The target is a sulfurtransferase TusA family protein from Thermoproteaceae.

Target sequence: MRIVARYSFSRDDSCHKMGLRHPAYILMEHLQRLAPGEAVEAATDDADWALTIETIAKAAGFKVEKRAEGPVAVLLIQKIL

Starting antibody Fv, numbered sequentially along each chain: VH: QVQLQESGPGLVKPSETLSLTCTVSGFSVSTGDKHWVRQAPGKGLEWLGVIGSDGRTYYNTPFTSRLTISVDTSKNQFSLKLSSVTAADTAVYYCARSLSGVIFHWGQGTLVTVSS VL: EIVLTQSPDFQSVTPKEKVTITCRASQSIIYFLHWYQQKPDQSPKLLIKHALIRLSGIPSRFSGSGSGTDFTLTINSLEAEDAATYYCQQEALLPWTFGQGTKLEIK

Predicted structure:
């Protein structure tokens, strides 16, 4: 497994500020370009976005591993095959 | 239980200001993104604008000069003002709340008729 | 601005048949597309979020698919209560936009 990018963002960001260049949207776009065995990592204290990213990634067929680092959720999102 | 309810006059004269209030319960109005959406009779949904939890607003292009969205945290309400209305502004107006880009809850809608 | 074009505008459908409704975006919106159902005199109801994810309480006959620019809502055995207008909506770019709607009627 090879982590090819890391993204972080906070609850201070809102969807109307973020609709063009927010790391969550950029991360989701990056997932479409992952090769098998590649992964991205996301860190956020925004529990709603963490759940959203996890749910979309799983539904799109990615493997998601989640850990907590204090108030921050860390998601490891990997393309399997 | 999250609820949103629109209130305001059902009839507004041309050139006047349309003013609506959305009263919310089950969440603090200071959280999430708060939206206004409208639907002219027999037509589709039209997104008007949003006010975020940080108080910033974004208005759809046709409305940038006429639309104001604001929040009153003491009353747990957010509001729409649309100035200089015409018959083209006749519609059902919905308030709504989104979290992480998704609108989960809509008000029931209120019809506003613009007529002399 | 991202334009969402739905197809068809209108469809008359026999119960138990499979129905597909498409939504095409003028540029990539990745997975940031949602599907709503609206019955007469009611507010919209969220069916599918983020292209793929059915909301709790929505019947399993509803499903969503697609990413990028091409999206589909499928009703995999139409029931009479599914007669409604269906809208797609994108949240990838401000201003948020809706498709023009697809009206389904029962034959």
């Amino acid at each position: 497994m090879r982590i090819v990018a890391r993204y972080s963002f906070s609850r201070d960001d809102s969807c109307h500020k973020m609709g063009l260049r927010h790391p969550a949207y950029i991360l989701m776009e990056h997932l479409q370009r992952l090769a098998p065995g590649e992964a991205v990592e996301a860190a956020t204290d925004d529990a709603d976005w963490a759940l959203t990213i996890e749910t979309i990634a799983k539904a799109a067929g990615f493997k998601v591993e989640k850990r907590a680092e204090g108030p921050v959720a860390v998601l490891l999102i990997q393309k399997i095959l | 239980q999250v609820q949103l309810q629109e209130s305001g006059p059902g009839l507004v004269k041309p050139s006047e200001t349309l003013s609506l209030t959305c009263t919310v319960s089950g969440f603090s109005v200071s959280t999430g993104d708060k939206h206004w959406v409208r639907q002219a009779p027999g037509k589709g949904l039209e997104w008007l604008g949003v006010i975020g939890s940080d108080g910033r607003t974004y208005y759809n292009t046709p409305f940038t000069s006429r639309l104001t969205i604001s929040v009153d945290t003491s009353k747990n309400q957010f509001s729409l003002k649309l100035s200089s209305v015409t018959a083209a502004d006749t519609a059902v107006y919905y308030c709504a709340r989104s979290l992480s880009g998704v609108i989960f809850h809509w008000g029931q809608g209120t019809l506003v008729t613009v007529s002399s | 601005e991202i334009v969402l074009t739905q197809s068809p505008d209108f469809q008359s459908v026999t119960p138990k048949e499979k129905v597909t409704i498409t939504c095409r975006a003028s540029q990539s919106i990745i997975y940031f597309l949602h599907w709503y159902q609206q019955k007469p005199d009611q507010s919209p109801k969220l069916l599918i979020k983020h292209a793929l994810i059915r909301l709790s309480g929505i019947p399993s006959r509803f499903s969503g698919s697609g990413s990028g620019t091409d999206f589909t809502l499928t009703i995999n055995s139409l029931e009479a209560e599914d007669a409604a207008t269906y809208y797609c909506q994108q949240e990838a770019l401000l201003p948020w936009t809706f498709g023009q709607g697809t009206k389904l009627e029962i034959k």

All structures and outcomes here are computed rather than measured, with each replacement judged from a prediction of the complex.

Trial 1, VH D33H, leaves predicted affinity about the same. Histidine at this CDR-H1 position keeps the aspartate's hydrogen bond to the backbone of target Cys15 but no longer packs against that residue. The pose shifts, bringing VH Arg56 onto target Met18 and costing VH Ser100 its hydrogen bond to target Trp49. The starting design remains the running best.

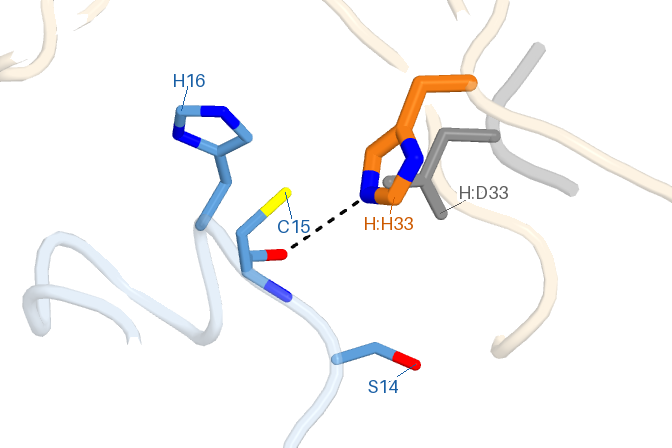
VH D33H beside target Ser14, Cys15 and His16, with the old side chain gray, the new one orange and target residues blue. The close-ups each come from a single predicted structure, whose polar contacts are dashed; the text goes by what most predictions agree on, which may be fewer bonds.

Trial 2, VH L99D + VL I53Y, ranks worse. VH Leu99 in CDR-H3 only grazes target Asp48, while VL Ile53 in CDR-L2 rests on the target helix at Thr55 and Ile56. The variant cannot be placed reliably. Repulsion from Asp48 and crowding by the tyrosine are both plausible, but cannot be separated.

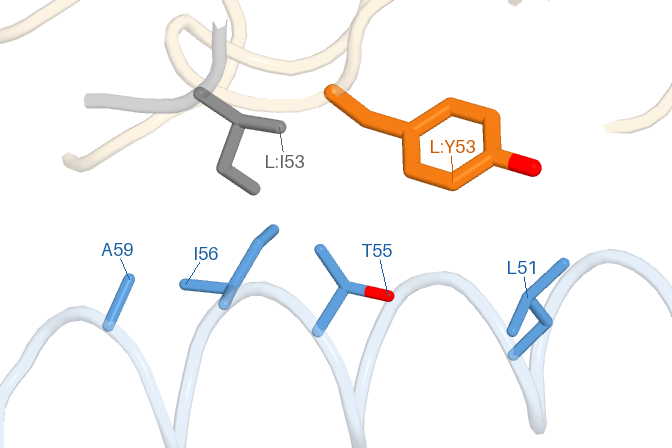
VL I53Y with target Leu51, Thr55, Ile56 and Ala59.

In trial 3, VL L52V, predicted affinity decreases. The CDR-L2 leucine lies against target Ala59. The shorter valine may fail to reach it, though the variant's pose is too uncertain to tell.

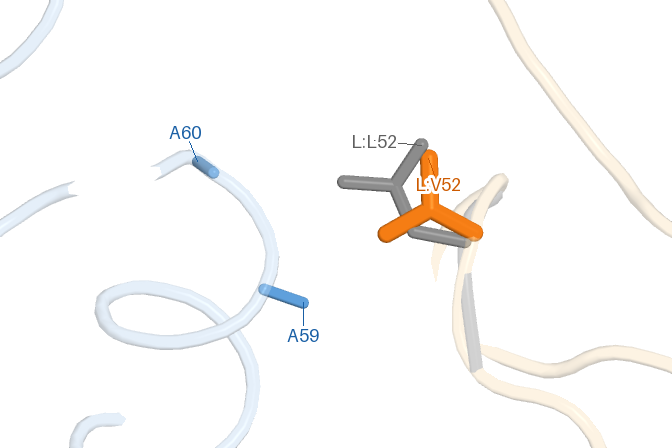
VL L52V laid onto the earlier pose, near target Ala59 and Ala60.

Trial 4, VH G52K + VL Y31D, scores far below the running best. VH Gly52 in CDR-H2 just brushes target His16, and VL Tyr31 in CDR-L1 covers target Ile56 and Ala60. No dependable pose emerges. Aspartate probably suits that nonpolar patch poorly, but the long, charged lysine may also contribute.

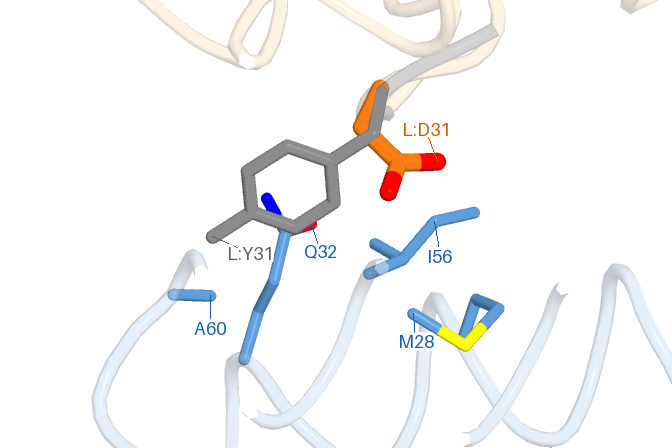
VL Y31D laid onto the earlier pose, with target Met28, Gln32, Ile56 and Ala60.

Trial 5, VL I30H, gives a far better predicted binder and becomes the running best. The CDR-L1 isoleucine packs against target Met28 and Glu29. Histidine keeps the Met28 contact, adds target Tyr25 and hydrogen-bonds to Glu29, suggesting that a polar ring suits this partly charged helix face. The pose also shifts, bringing VH Tyr58 onto target Leu20 and VL Tyr31 onto Met28 while some other contacts lapse, so the gain may not be purely local.

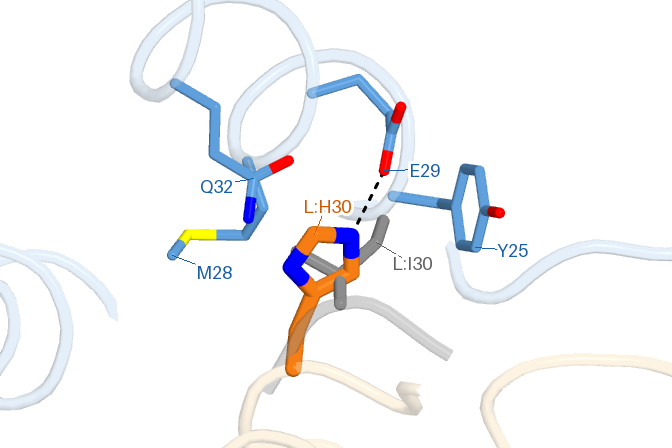
VL I30H with target Tyr25, Met28, Glu29 and Gln32.

With trial 6, VL E91R + VL L93P, predicted affinity is far lower. In the running best, these CDR-L3 residues lie against target His22 and Arg21, respectively. The variant has no reliable pose. Reversing a charge near Arg21 could be unfavorable, and proline could distort the loop.

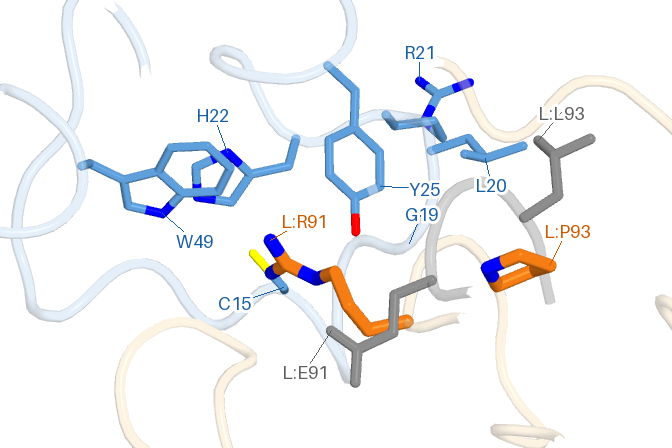
VL E91R + VL L93P among target residues including Arg21, His22 and Tyr25.

Trial 7, VH T31S + VL E91S, ranks better, and both replacements are carried forward. VH Thr31 in CDR-H1 has no consistent target contact, whereas serine hydrogen-bonds to target Asp12. VL Ser91 only skims target His22, where the glutamate packs, and VL Trp96 gains contact with target Cys15. The new bond, the extra room beside His22 or both may account for the gain.

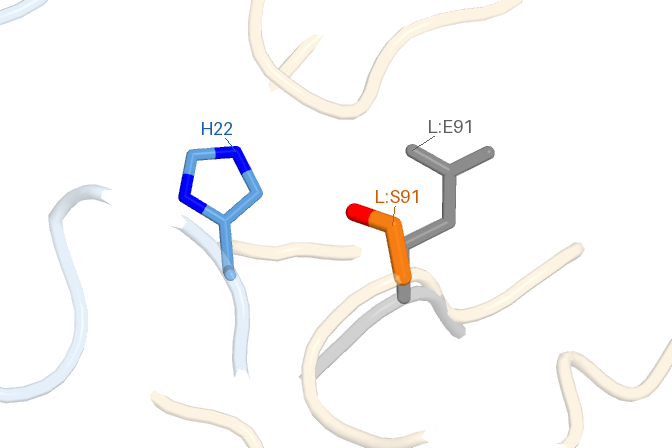
VL E91S next to target His22.

Trial 8, VL A92L + VL L93Y, is a far poorer predicted binder. VL Ala92 forms a backbone-to-backbone hydrogen bond with target His22 and sits against target Tyr25, while VL Leu93 meets target Arg21. Larger side chains may prevent this close approach of CDR-L3, although the variant yields no trustworthy pose.

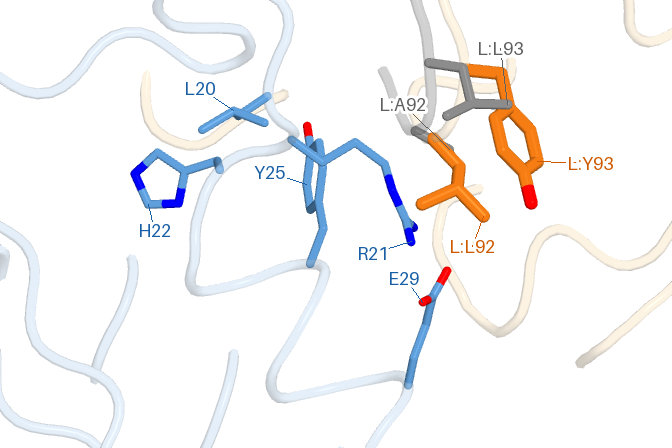
VL A92L + VL L93Y with target Leu20, Arg21, His22, Tyr25 and Glu29.

In trial 9, VL Y31F + VL F32Y, predicted affinity decreases sharply. VL Tyr31 spans target Met28, Ile56, Ala59 and Ala60, and VL Phe32 nestles among target His22, Ala24, Tyr25 and Met28. One ring loses a hydroxyl and the other gains one, and the pose becomes uncertain. Either replacement could be responsible.

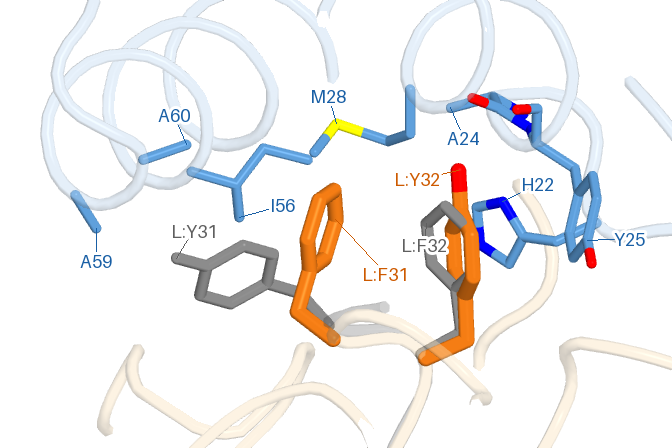
VL Y31F + VL F32Y laid onto the earlier pose, with target residues including His22, Tyr25, Met28 and Ile56.

Trial 10, VH S31N + VH G101L, scores below the running best. Leucine in CDR-H3 packs against target Cys15, His22 and Trp49, where glycine makes only glancing contacts. However, asparagine loses the serine's hydrogen bond to target Asp12, VL His30 loses its bond to target Glu29, and VL Tyr31 leaves target Met28 and Ala59. These losses appear to outweigh the added packing.

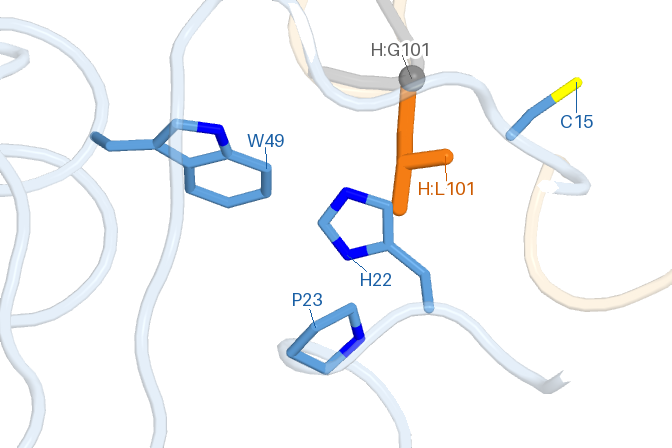
VH G101L with target Cys15, His22, Pro23 and Trp49.

Trial 11, VH G101I, ranks about level and is not kept. Isoleucine also reaches target Cys15, His22 and Trp49, but His22 loses its packing with VL Phe32 and its hydrogen bonds with VL His50 and VL Ala92. Filling this space seems to trade one set of contacts for another.

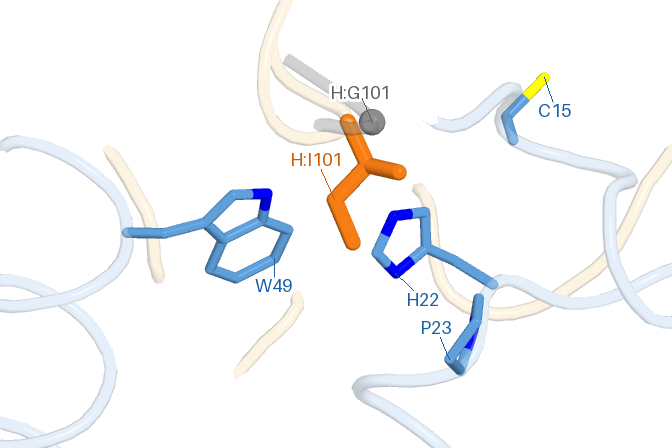
VH G101I with target Cys15, His22, Pro23 and Trp49.

In trial 12, VH S100R, predicted affinity increases, giving a new running best. Arginine in CDR-H3 gives up the serine's hydrogen bond to target Trp49 but keeps the packing there and the backbone hydrogen bond to target His22. It also forms salt bridges with target Asp46 and Asp48, which probably outweigh the cost of lying against positively charged target Arg11.

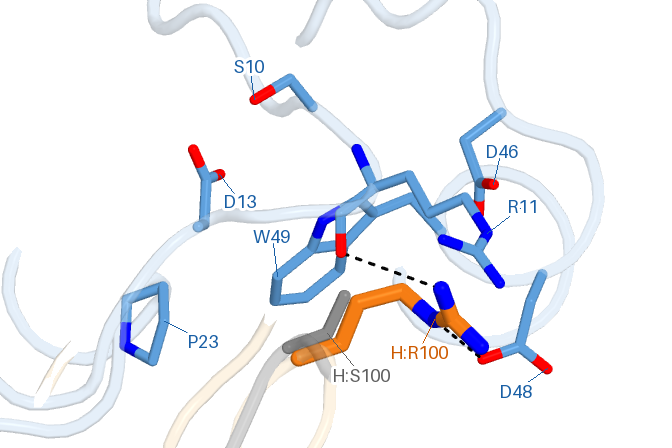
VH S100R with target residues including Arg11, Asp46, Asp48 and Trp49.

Trial 13, VL Y31K, ranks far worse. The tyrosine covers target Met28, Ile56, Ala59 and Ala60 and hydrogen-bonds to the backbone of both alanines. Lysine retains only the Ile56 contact. This single replacement isolates the position, and suggests that a flexible, charged chain cannot stand in for the broad ring and its hydroxyl.

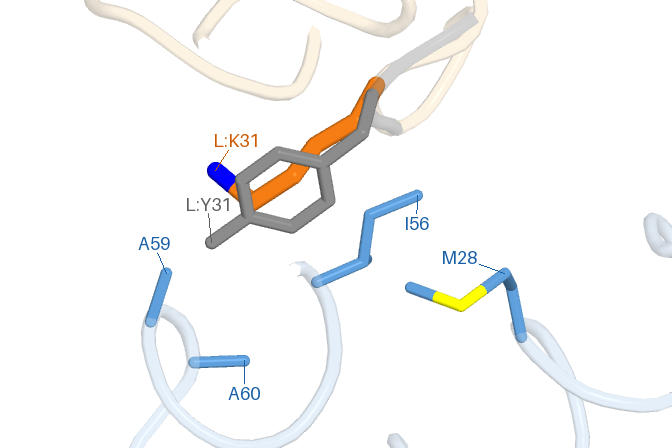
VL Y31K with target Met28, Ile56, Ala59 and Ala60.

For trial 14, VH R56Y + VL F32Y, predicted affinity is much lower. VH Tyr56 in CDR-H2 rests on target His16, as the arginine does. VL Tyr32 hydrogen-bonds to the backbone of target Tyr25 but leaves target His22, Ala24 and Met28, and His22 loses its bonds to VH Arg100 and VL His50. Together with trial 9, this points to the added hydroxyl at VL position 32, though neither trial tests it alone.

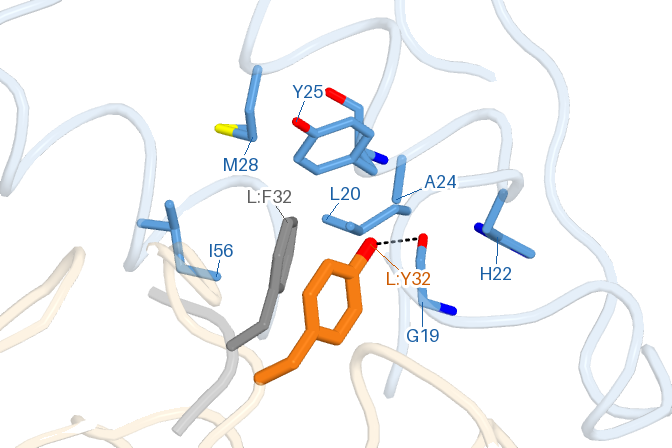
VL F32Y with target residues including His22, Ala24, Tyr25 and Met28.

Trial 15, VH G52D + VH D54N, scores about the same as the running best, which stays. VH Asp52 hydrogen-bonds to target Ser14 and His16, which glycine scarcely reaches, while VH Asn54 loses the aspartate's faint contact with His16. VH Asp33 gives up its own bond to Ser14 and VL Leu94 leaves target Cys15, so gains and losses may cancel.

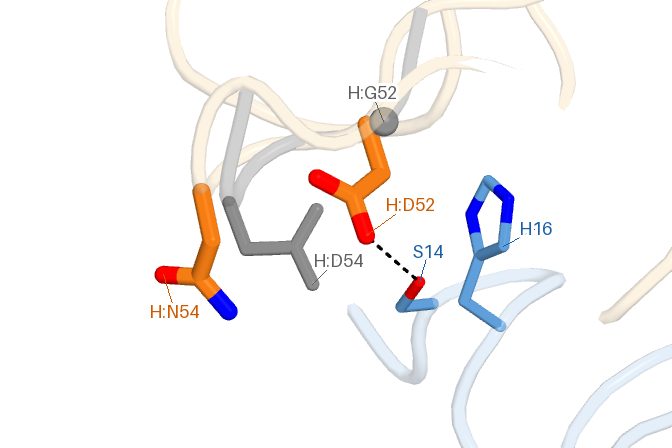
VH G52D + VH D54N beside target Ser14 and His16.

Trial 16, VL S91G, leaves predicted affinity essentially unchanged and is not carried forward. Glycine, like serine, hardly meets target His22, and VL Leu93 picks up a contact with target Tyr25. The serine side chain appears to contribute little.

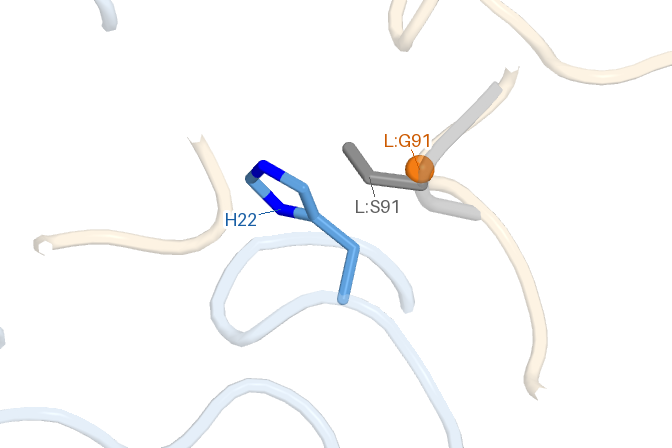
VL S91G next to target His22.

The best design overall comes from trial 12 and carries VH T31S + VH S100R + VL I30H + VL E91S. It ranks far better than the starting design, and its interface is predicted with confidence.

Final sequence: VH: QVQLQESGPGLVKPSETLSLTCTVSGFSVSSGDKHWVRQAPGKGLEWLGVIGSDGRTYYNTPFTSRLTISVDTSKNQFSLKLSSVTAADTAVYYCARSLRGVIFHWGQGTLVTVSS VL: EIVLTQSPDFQSVTPKEKVTITCRASQSIHYFLHWYQQKPDQSPKLLIKHALIRLSGIPSRFSGSGSGTDFTLTINSLEAEDAATYYCQQSALLPWTFGQGTKLEIK

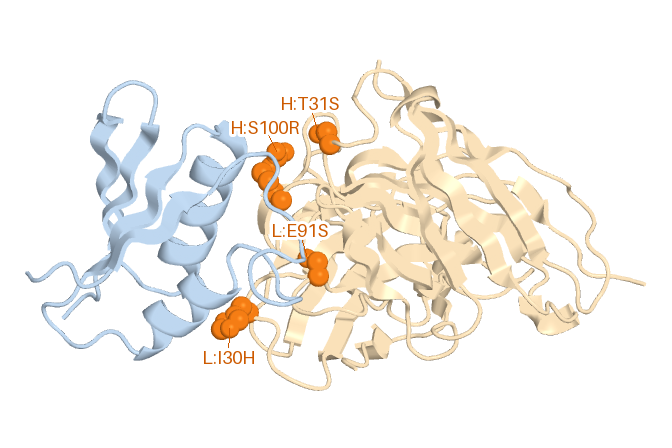
The final complex, with the target pale blue, the binder pale orange and side chains that differ from the start as orange spheres.

Against this target, the predictions favor a row of CDR-L1 rings on the helices. VL His30 combines packing with a hydrogen bond to target Glu29, VL Tyr31 covers the nonpolar patch around target Met28 and Ile56, and VL Phe32 fits beside target His22 and Tyr25. They also favor a long, positive side chain at VH position 100 to reach target Asp46 and Asp48. Serine at VH position 31, facing target Asp12, and a small residue at VL position 91 are supported as a pair, and leucine is preferred to valine at VL position 52.

The predictions argue against charge at VL position 31 and probably against tyrosine at VL position 32. Evidence from paired replacements also cautions against added bulk or proline at VL positions 91 to 93. Extra contacts from VH positions 52 and 101 bring no predicted gain where existing ones are lost, so a replacement is most promising when it preserves the contacts around target Ser14, His22 and Glu29.